# Side-chain choices at a nanobody–acyltransferase interface

The starting design was a nanobody (VHH) modelled against strands and loops of an acyltransferase from Leyella stercorea, whose sequence here may represent a single domain.

Target sequence: MKNKIRKWLMNDIASLEIMPSKIRIAILNKCGADIKASRILPKCYFAGTRLIIGKNTTINFFNKFDSEFASISIGENVGIGMNNLFLTTSHKMGRQNKRAGETLHAPIVIEDNCWLGSNIVVCPGVTIKRGCVVASGSVVTEDCCSNGFYAGVPAKLKRIIE

Starting nanobody: EVQLLESGGGLVQPGGSLRLSCAASGRIADALILAWFRQAPGKERELVSEINRKGNTFYADSVKGRFTISRDNSKNTLYLQMNSLKPEDTAVYYCNALLRKDSRLKLYWGQGTLVTVSS

Modelled complex:
């Protein structure tokens, strides 16, 4: 399948408001994703097919997955709010004549049972371990330890959830 | 639980080749993602290559065309063939696997194998 047609199917067909979630997931899997029985709401953007989602996970509207080069893996029983950005591509800081230097890629892993709010940025290479809660508006630049409540820019551990 | 053990590192001259192996105690056929990372002294760990269950591969720009990731499910082993090695490839190389074990998605790391590229 040519890359142009794949991106069209994922972003212009599967993402339609009227598309039932079950059919949306089937289209994404046909394009190369690995998504189990879960729920994905309309109007998400998929830069590529390196996307793994476990069962009983809900992904709300307007989430953006930078999944072309490095993988984004989301576990089971994960709740993801609206309009989050999952980045797997960045640049090394370059010299003063061009700050966006050498391109780098690093995967994202969100383990089981996590709850991410809305308007969160997850940076390349981050693992959010089992059972974390990440507050809306956070920028996650480092790994999150199991059962942590994280918030802020950059996101910091606020407490351990019992 | 799942253990990953890297081997095949060593000292090699620029332009040389090495083949890294990663033996797993769990079934790599069940892995969602198998990957190689590396960490040079004083630097952050970086993704070198990955391969998913469907056989799709990714290579970092710095190694594309020189390194090849592969796996042999019958031998339960992940490989990294490294050709045309440069001093910049000097690092500890780590095997990494994303598996669902006992209904839990988990990321497993090996202990690493040192590759030194030097005259």
């Amino acid at each position: 399948m040519k890359n142009k047609i794949r991106k069209w199917l994922m972003n212009d067909i599967a993402s339609l408001e009227i598309m039932p979630s079950k059919i949306r997931i089937a289209i994404l899997n046909k394009c190369g994703a690995d998504i189990k029985a879960s729920r994905i709401l309309p109007k998400c953007y998929f830069a590529g097919t390196r996307l793994i989602i476990g069962k009983n996970t809900t992904i709300n509207f307007f989430n953006k997955f930078d999944s072309e080069f490095a993988s984004i893996s989301i576990g089971e029983n994960v709740g993801i709010g609206m309009n989050n950005l999952f980045l797997t591509t960045s640049h090394k800081m370059g010299r003063q004549n061009k700050r966006a230097g050498e391109t780098l890629h690093a995967p994202i892993v969100i383990e089981d049972n996590c709850w991410l709010g809305s308007n969160i940025v997850v940076c390349p290479g981050v693992t959010i371990k089992r059972g974390c809660v990440v507050a809306s508006g956070s920028v996650v630049t480092e790994d999150c330890c199991s059962n942590g409540f994280y918030a802020g820019v950059p996101a910091k551990l606020k407490r351990i959830i019992e | 639980e799942v253990q990953l053990l890297e081997s095949g590192g060593g000292l090699v001259q620029p332009g040389g080749s090495l083949r890294l192996s990663c033996a797993a105690s769990g079934r790599i056929a069940d892995a969602l993602i198998l990957a190689w990372f590396r960490q040079a002294p004083g630097k952050e760990r970086e993704l070198v290559s990955e391969i998913n269950r469907k056989g799709n591969t990714f290579y970092a720009d710095s190694v594309k065309g020189r390194f090849t990731i592969s796996r042999d499910n019958s031998k339960n082993t992940l490989y990294l063939q490294m050709n045309s090695l440069k001093p910049e490839d000097t690092a500890v190389y780590y095997c990494n696997a994303l598996l669902r074990k006992d209904s839990r998605l988990k990321l497993y790391w090996g202990q690493g194998t040192l590759v030194t590229v030097s005259s």

Every structure and every effect on binding described here came from computation rather than experiment. Residues are numbered sequentially along each chain, not by an antibody scheme.

The nanobody used all three CDR loops and part of its framework. CDR1 rested on target Ile52, while framework residues Phe37 and Leu47 lay against target Pro107. CDR2 made polar contacts with target Ala33, Asp34, Arg50 and Ser71, and CDR3 reached target Glu76, Val109, Asp112 and Arg130. Each candidate was built from and compared with the template, meaning the best design up to that point.

## 1. Arg100→Lys

In CDR3, Arg100 lay against target Glu76 and formed salt bridges with both Glu76 and Asp112. Substituting lysine had a strongly negative predicted effect, and the starting design remained the template. No reliable pose emerged, so the lysine's contacts could not be read. Because lysine is also positive, the result suggested that arginine's reach or its broad guanidinium group mattered beyond charge alone.

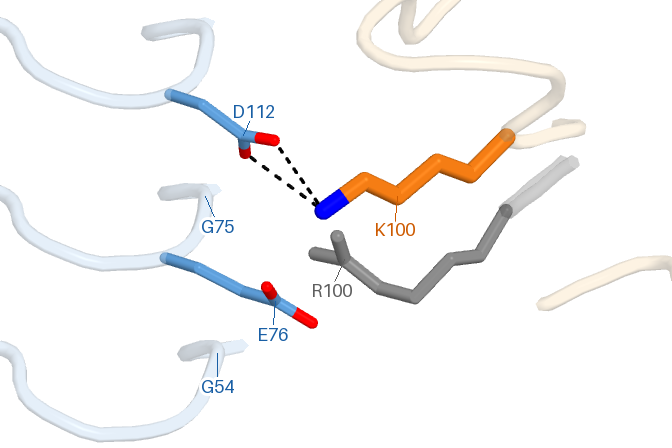
Arg100→Lys near target Glu76 and Asp112, with the old side chain in gray, the new one in orange and target residues in blue. Each close-up shows one of several predicted models, with close polar atoms joined by dashes; the description keeps to bonds found in a majority of the models.

## 2. Asn52→Leu

Binder Asn52, in CDR2, had no consistent contact with the target before it was changed to leucine. The predicted effect was large and positive, and this candidate became the template.

Leu52 settled against target Arg50. Elsewhere, binder Lys54 gained contact with target Asp34, while binder Leu107 left target Val109. Arginine has a nonpolar stem beneath its charged tip, and leucine probably offered that stem a better surface than asparagine had.

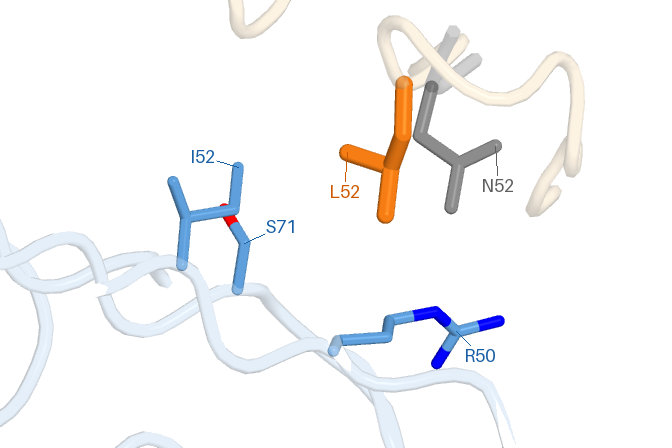
Binder Asn52→Leu with target Arg50, Ile52 and Ser71.

## 3. Arg100→Tyr

Tyrosine replaced the CDR3 arginine that bridged target Glu76 and Asp112. The substitution was discarded, its predicted effect being strongly negative. The ring still lay against Glu76, but both salt bridges disappeared, which was the likeliest cost. Binder Glu50 also lost a hydrogen bond to the backbone of target Ser71, and binder Lys43 no longer sat near the similarly charged target Lys92.

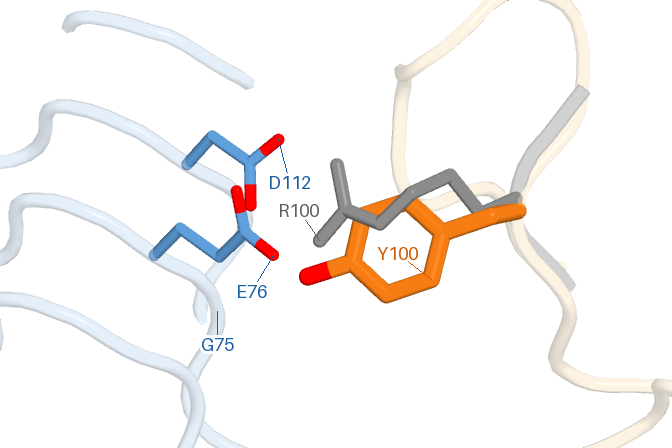
Arg100→Tyr beside target Gly75, Glu76 and Asp112.

## 4. Thr57→Ile and Phe58→Ala

Two CDR2 neighbours changed together. In the template, Thr57 only grazed target Arg50, whereas Phe58 rested against it. The pair had a positive predicted effect, and both substitutions were carried forward.

Ile57 made a backbone hydrogen bond to Arg50, Ala58 kept contact with that residue despite its small size, and binder Leu47 regained contact with target Pro107. The segment may have seated more comfortably, but neither substitution was tested alone, so neither could take the credit.

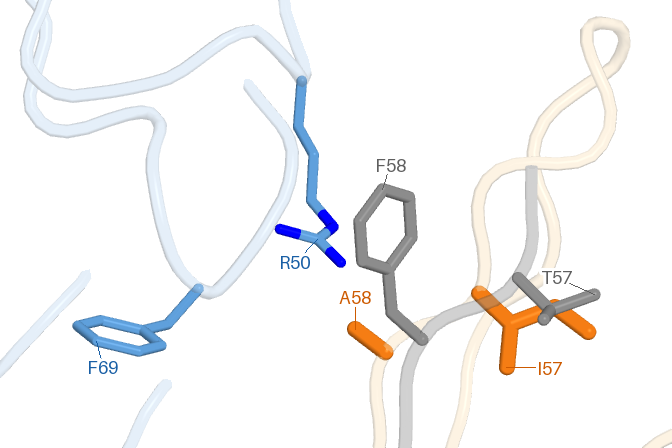
Thr57→Ile and Phe58→Ala with target Arg50 and Phe69.

## 5. Arg100→Tyr

On the updated template, binder Arg100 still paired with target Glu76 and Asp112, and it was again exchanged for tyrosine. The predicted effect was negative, so arginine stayed. Tyr100 touched Glu76 but formed no salt bridges, suggesting that a neutral ring did not make up for the lost charge pairing.

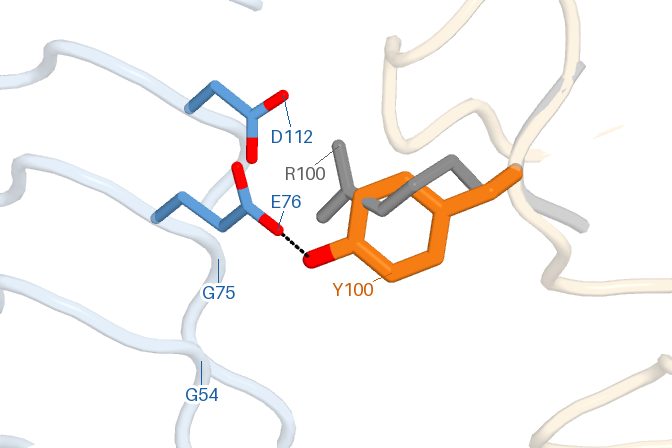
Arg100→Tyr among target Gly54, Gly75, Glu76 and Asp112.

## 6. Leu105→Lys

Leu105 in CDR3 made a backbone hydrogen bond to target Asp112. With lysine there, the predicted effect was sharply negative, and the template was kept.

The pose shifted, the hydrogen bond vanished, and Lys105 merely brushed target Ile52, Gly54 and Ile74. Binder Arg100 lost its packing against target Glu76 and its salt bridge to Asp112, while binder Lys54 came away from target Asp34. A charge with no partner may have been poorly accommodated, unsettling the wider interface.

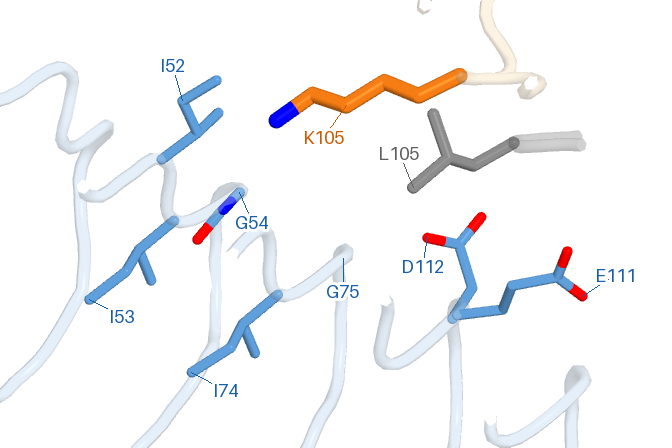
Leu105→Lys with target Ile52, Gly54, Ile74 and Asp112 among the surrounding residues.

## 7. Leu32→Tyr

This candidate put tyrosine in place of CDR1 Leu32, which leaned on target Ile52. A negative predicted effect left the template as it was. Tyr32 leaned on the same residue, so the contacts did not explain the loss. Possibly the smaller aliphatic side chain fitted better.

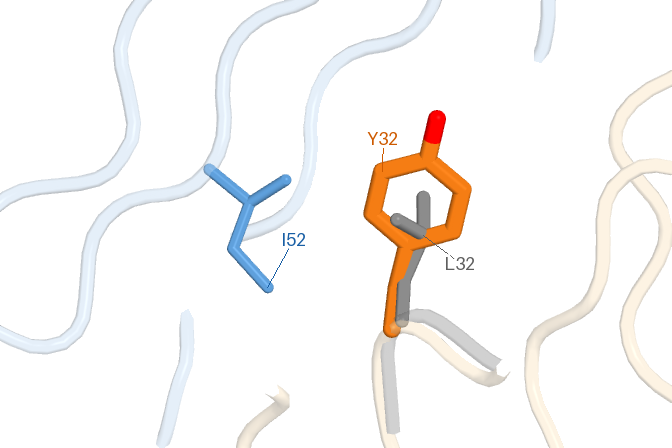
Leu32→Tyr next to target Ile52.

## 8. Arg100→Asn

Binder Arg100, the salt-bridge partner of target Glu76 and Asp112, was shortened to asparagine. The predicted effect proved strongly negative, and the candidate was dropped. Asn100 hydrogen-bonded to Glu76, and binder Leu105 gained contact with target Gly75. A short, neutral amide was apparently a poor substitute for a long cation spanning both carboxylates.

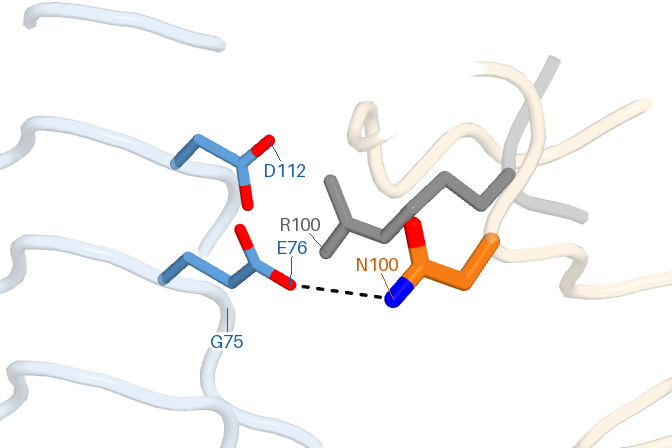
Arg100→Asn near target Gly75, Glu76 and Asp112.

## 9. Asn56→Tyr

Asn56 in CDR2 made only glancing contact with target Gly32 and Thr49. Changing it to tyrosine had an essentially neutral predicted effect, and asparagine was retained. Yet Tyr56 lay against target Gly32, Thr49 and Arg50, with hydrogen bonds to Thr49 and the Gly32 backbone. The cost of removing water from these polar groups may have offset the added contacts.

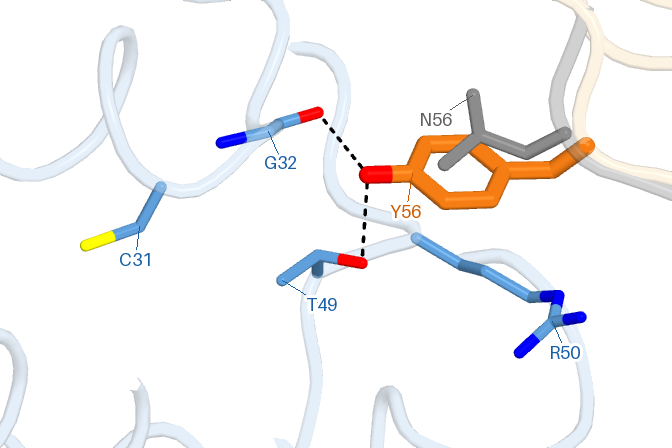
Asn56→Tyr with target Cys31, Gly32, Thr49 and Arg50.

## 10. Lys106→Arg

CDR3 Lys106, which scarcely reached target Glu111, became arginine. The predicted effect was negligible, and the template stood. Arg106 engaged Glu111 no more closely, suggesting a peripheral position where the two cations were interchangeable.

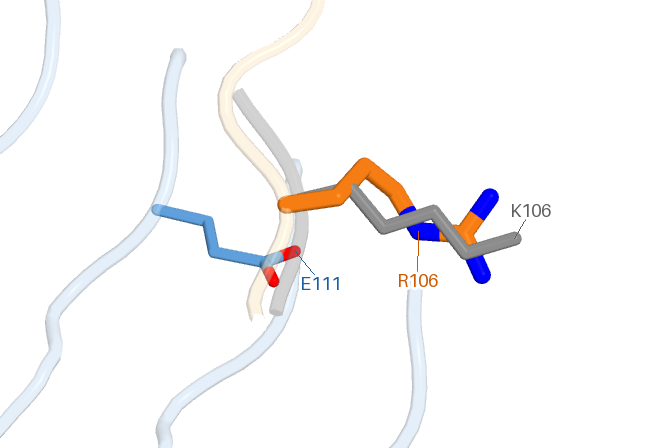
Lys106→Arg and target Glu111.

## 11. Arg104→Asp

Arg104 in CDR3 lay against target Arg130, bringing two positive charges together. Aspartate reversed the binder's charge there, with no appreciable predicted effect, and was not adopted. Asp104 formed a salt bridge with Arg130 but gave up the arginine's packing, so the gain and the loss may have cancelled.

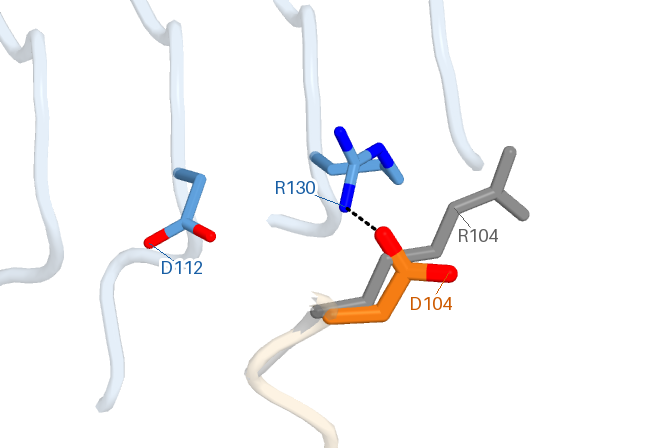
Arg104→Asp beside target Asp112 and Arg130.

## 12. Arg53→Gln and Arg104→Asp

Two binder arginines were replaced at once. Arg53 in CDR2 formed a salt bridge with target Asp34 while sitting near the positive Lys36, and Arg104 rested on target Arg130. Together the substitutions had a negative predicted effect, and neither was kept.

Asp104 again paired with Arg130, but Gln53 found no stable partner. Since Arg104→Asp alone had been neutral on this template, the lost bridge to Asp34 was the probable cause.

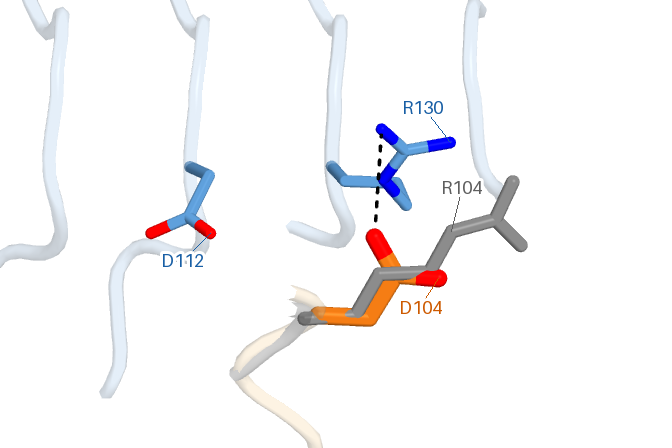
The Arg104→Asp substitution of this pair, with target Asp112 and Arg130.

## 13. Ile33→Val

Ile33 in CDR1 sat against target Ile52, and valine trimmed it by one carbon. The predicted effect was positive, making this candidate the new template. Val33 only skimmed target Ile52, Ser71 and Ser73, so the contacts offered no clear explanation. Relief of crowding was one possibility.

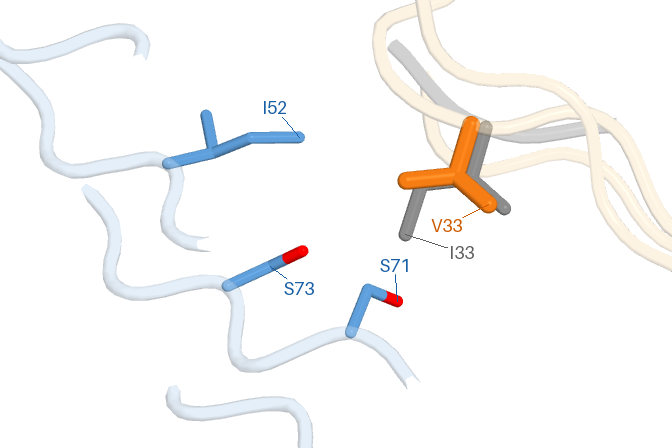
Ile33→Val near target Ile52, Ser71 and Ser73.

## 14. Ile57→Ala and Arg100→Tyr

This candidate altered binder Ile57, with its backbone hydrogen bond to target Arg50, and binder Arg100, with its salt bridges to target Glu76 and Asp112. Overall the predicted effect was about neutral, and the template did not change.

Ala57 hardly touched Arg50, and Tyr100 kept only packing against Glu76. Binder Glu50, however, gained packing and a salt bridge with target Arg50, plus contact with target Ala70, while binder Lys54 lost its hydrogen bond to the backbone of target Ala33. The rearrangement in CDR2 may have compensated for losing arginine, although the effects of the two substitutions could not be separated on this template.

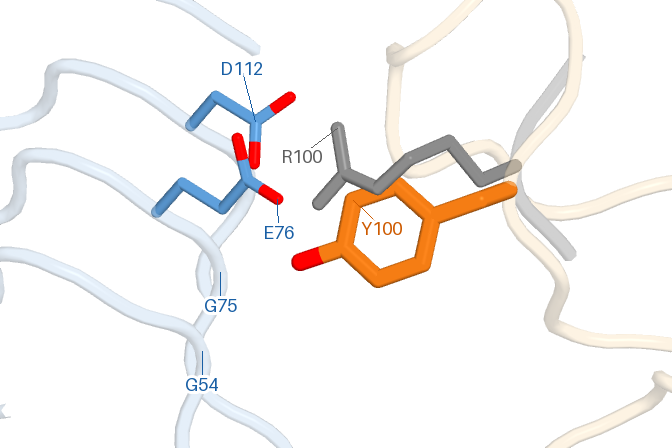
The Arg100→Tyr substitution of this pair, with target Gly54, Gly75, Glu76 and Asp112.

## 15. Leu105→Ile

Binder Leu105, linked to target Asp112 by a backbone hydrogen bond, was exchanged for its isomer. A large negative predicted effect followed, and leucine stayed. Ile105 preserved the bond and added contacts with target Gly75 and Glu111, so the contacts did not account for the result. Branching closer to the backbone may have strained the loop.

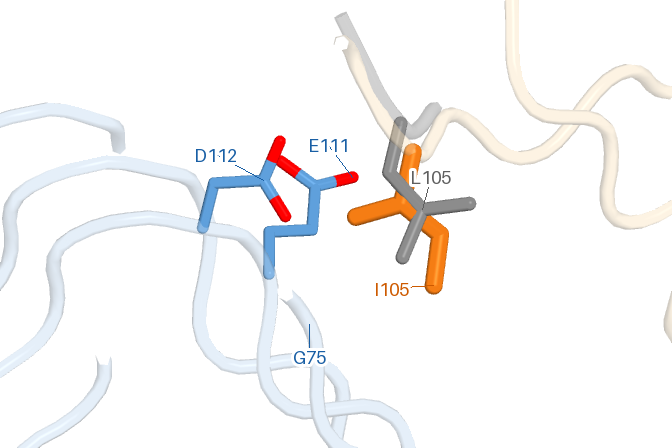
Leu105→Ile with target Gly75, Glu111 and Asp112.

## 16. Asn56→Glu

Glutamate replaced CDR2 Asn56, which lightly touched target Gly32 and Thr49. The predicted effect was neither clearly positive nor negative, and the substitution was left out. Glu56 hydrogen-bonded to Thr49. As with tyrosine, a bond here may have done little more than replace one to water.

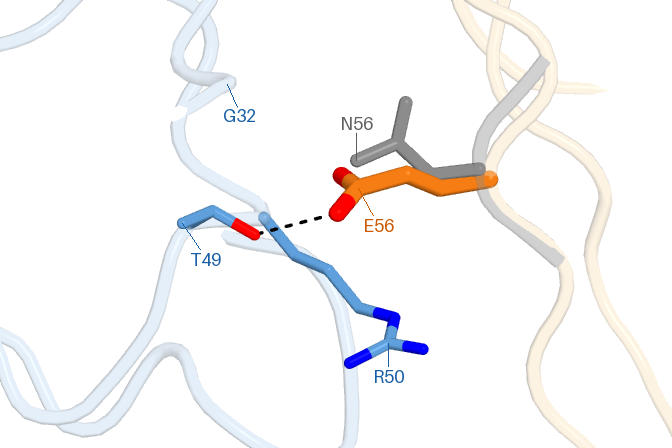
Asn56→Glu beside target Gly32, Thr49 and Arg50.

## 17. Leu52→Phe

Binder Leu52, resting on target Arg50, was enlarged to phenylalanine. For this candidate the predicted effect was strongly negative, and leucine was retained.

Phe52 contacted target Arg50, Leu51, Ile52 and Ser71. Target Arg50 also gained a salt bridge with binder Glu50 and a backbone hydrogen bond with binder Asn56, while binder Arg53 replaced Lys54 in packing against target Asp34. These contacts did not readily explain the loss, though the rigid ring may have been too bulky for a space that suited leucine.

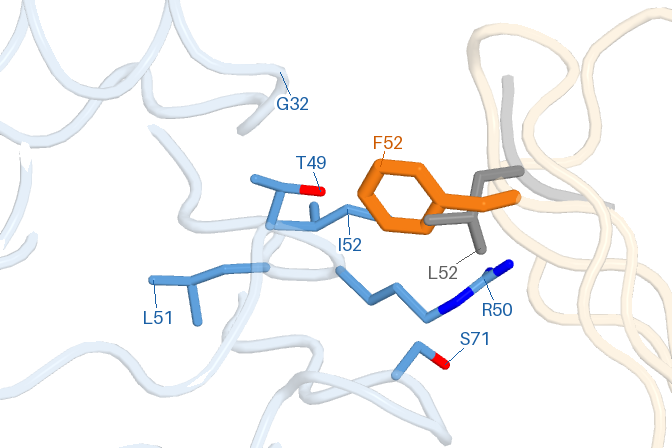
Binder Leu52→Phe amid target residues including Arg50, Leu51, Ile52 and Ser71.

## The final design and what the predictions favored

The best design was candidate 13, which carried Ile33→Val, Asn52→Leu, Thr57→Ile and Phe58→Ala. Its predicted binding was far better than that of the starting design, and its interface was modelled with confidence.

Final nanobody: EVQLLESGGGLVQPGGSLRLSCAASGRIADALVLAWFRQAPGKERELVSEILRKGNIAYADSVKGRFTISRDNSKNTLYLQMNSLKPEDTAVYYCNALLRKDSRLKLYWGQGTLVTVSS

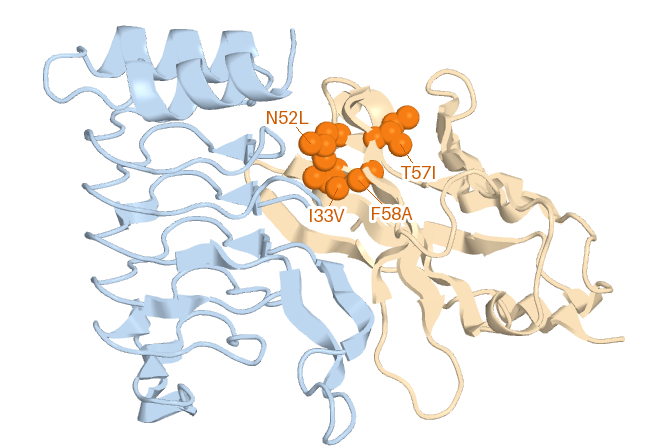
The whole final complex, with the target in pale blue, the binder in pale orange and side chains that differ from the start as orange spheres.

In CDR3, the predictions favored arginine at position 100, spanning target Glu76 and Asp112. Every lone replacement did worse, and tyrosine broke even only alongside Ile57→Ala. Position 105 favored leucine, whose backbone bonded to Asp112, over both a charged residue and a differently branched one.

In CDR2, they favored a medium-sized aliphatic side chain at position 52 and the Ile57 and Ala58 pair, all gathered around target Arg50. Binder Arg53 appeared worth keeping for its bridge to target Asp34. In CDR1, near target Ile52, leucine was preferred at position 32 and the smaller valine at 33. Other final contacts, including binder Phe37 and Leu47 on target Pro107 and binder Glu50 on target Ser71, were never tested by substitution.

Binder positions 56, 104 and 106 tolerated the alternatives tried without benefiting from them, even where contacts were added. Overall, the predictions favored keeping the arginines that met the target's acidic loops, fitting modest nonpolar side chains around target Arg50 and Ile52, and avoiding bulky aromatic rings at binder positions 32 and 52.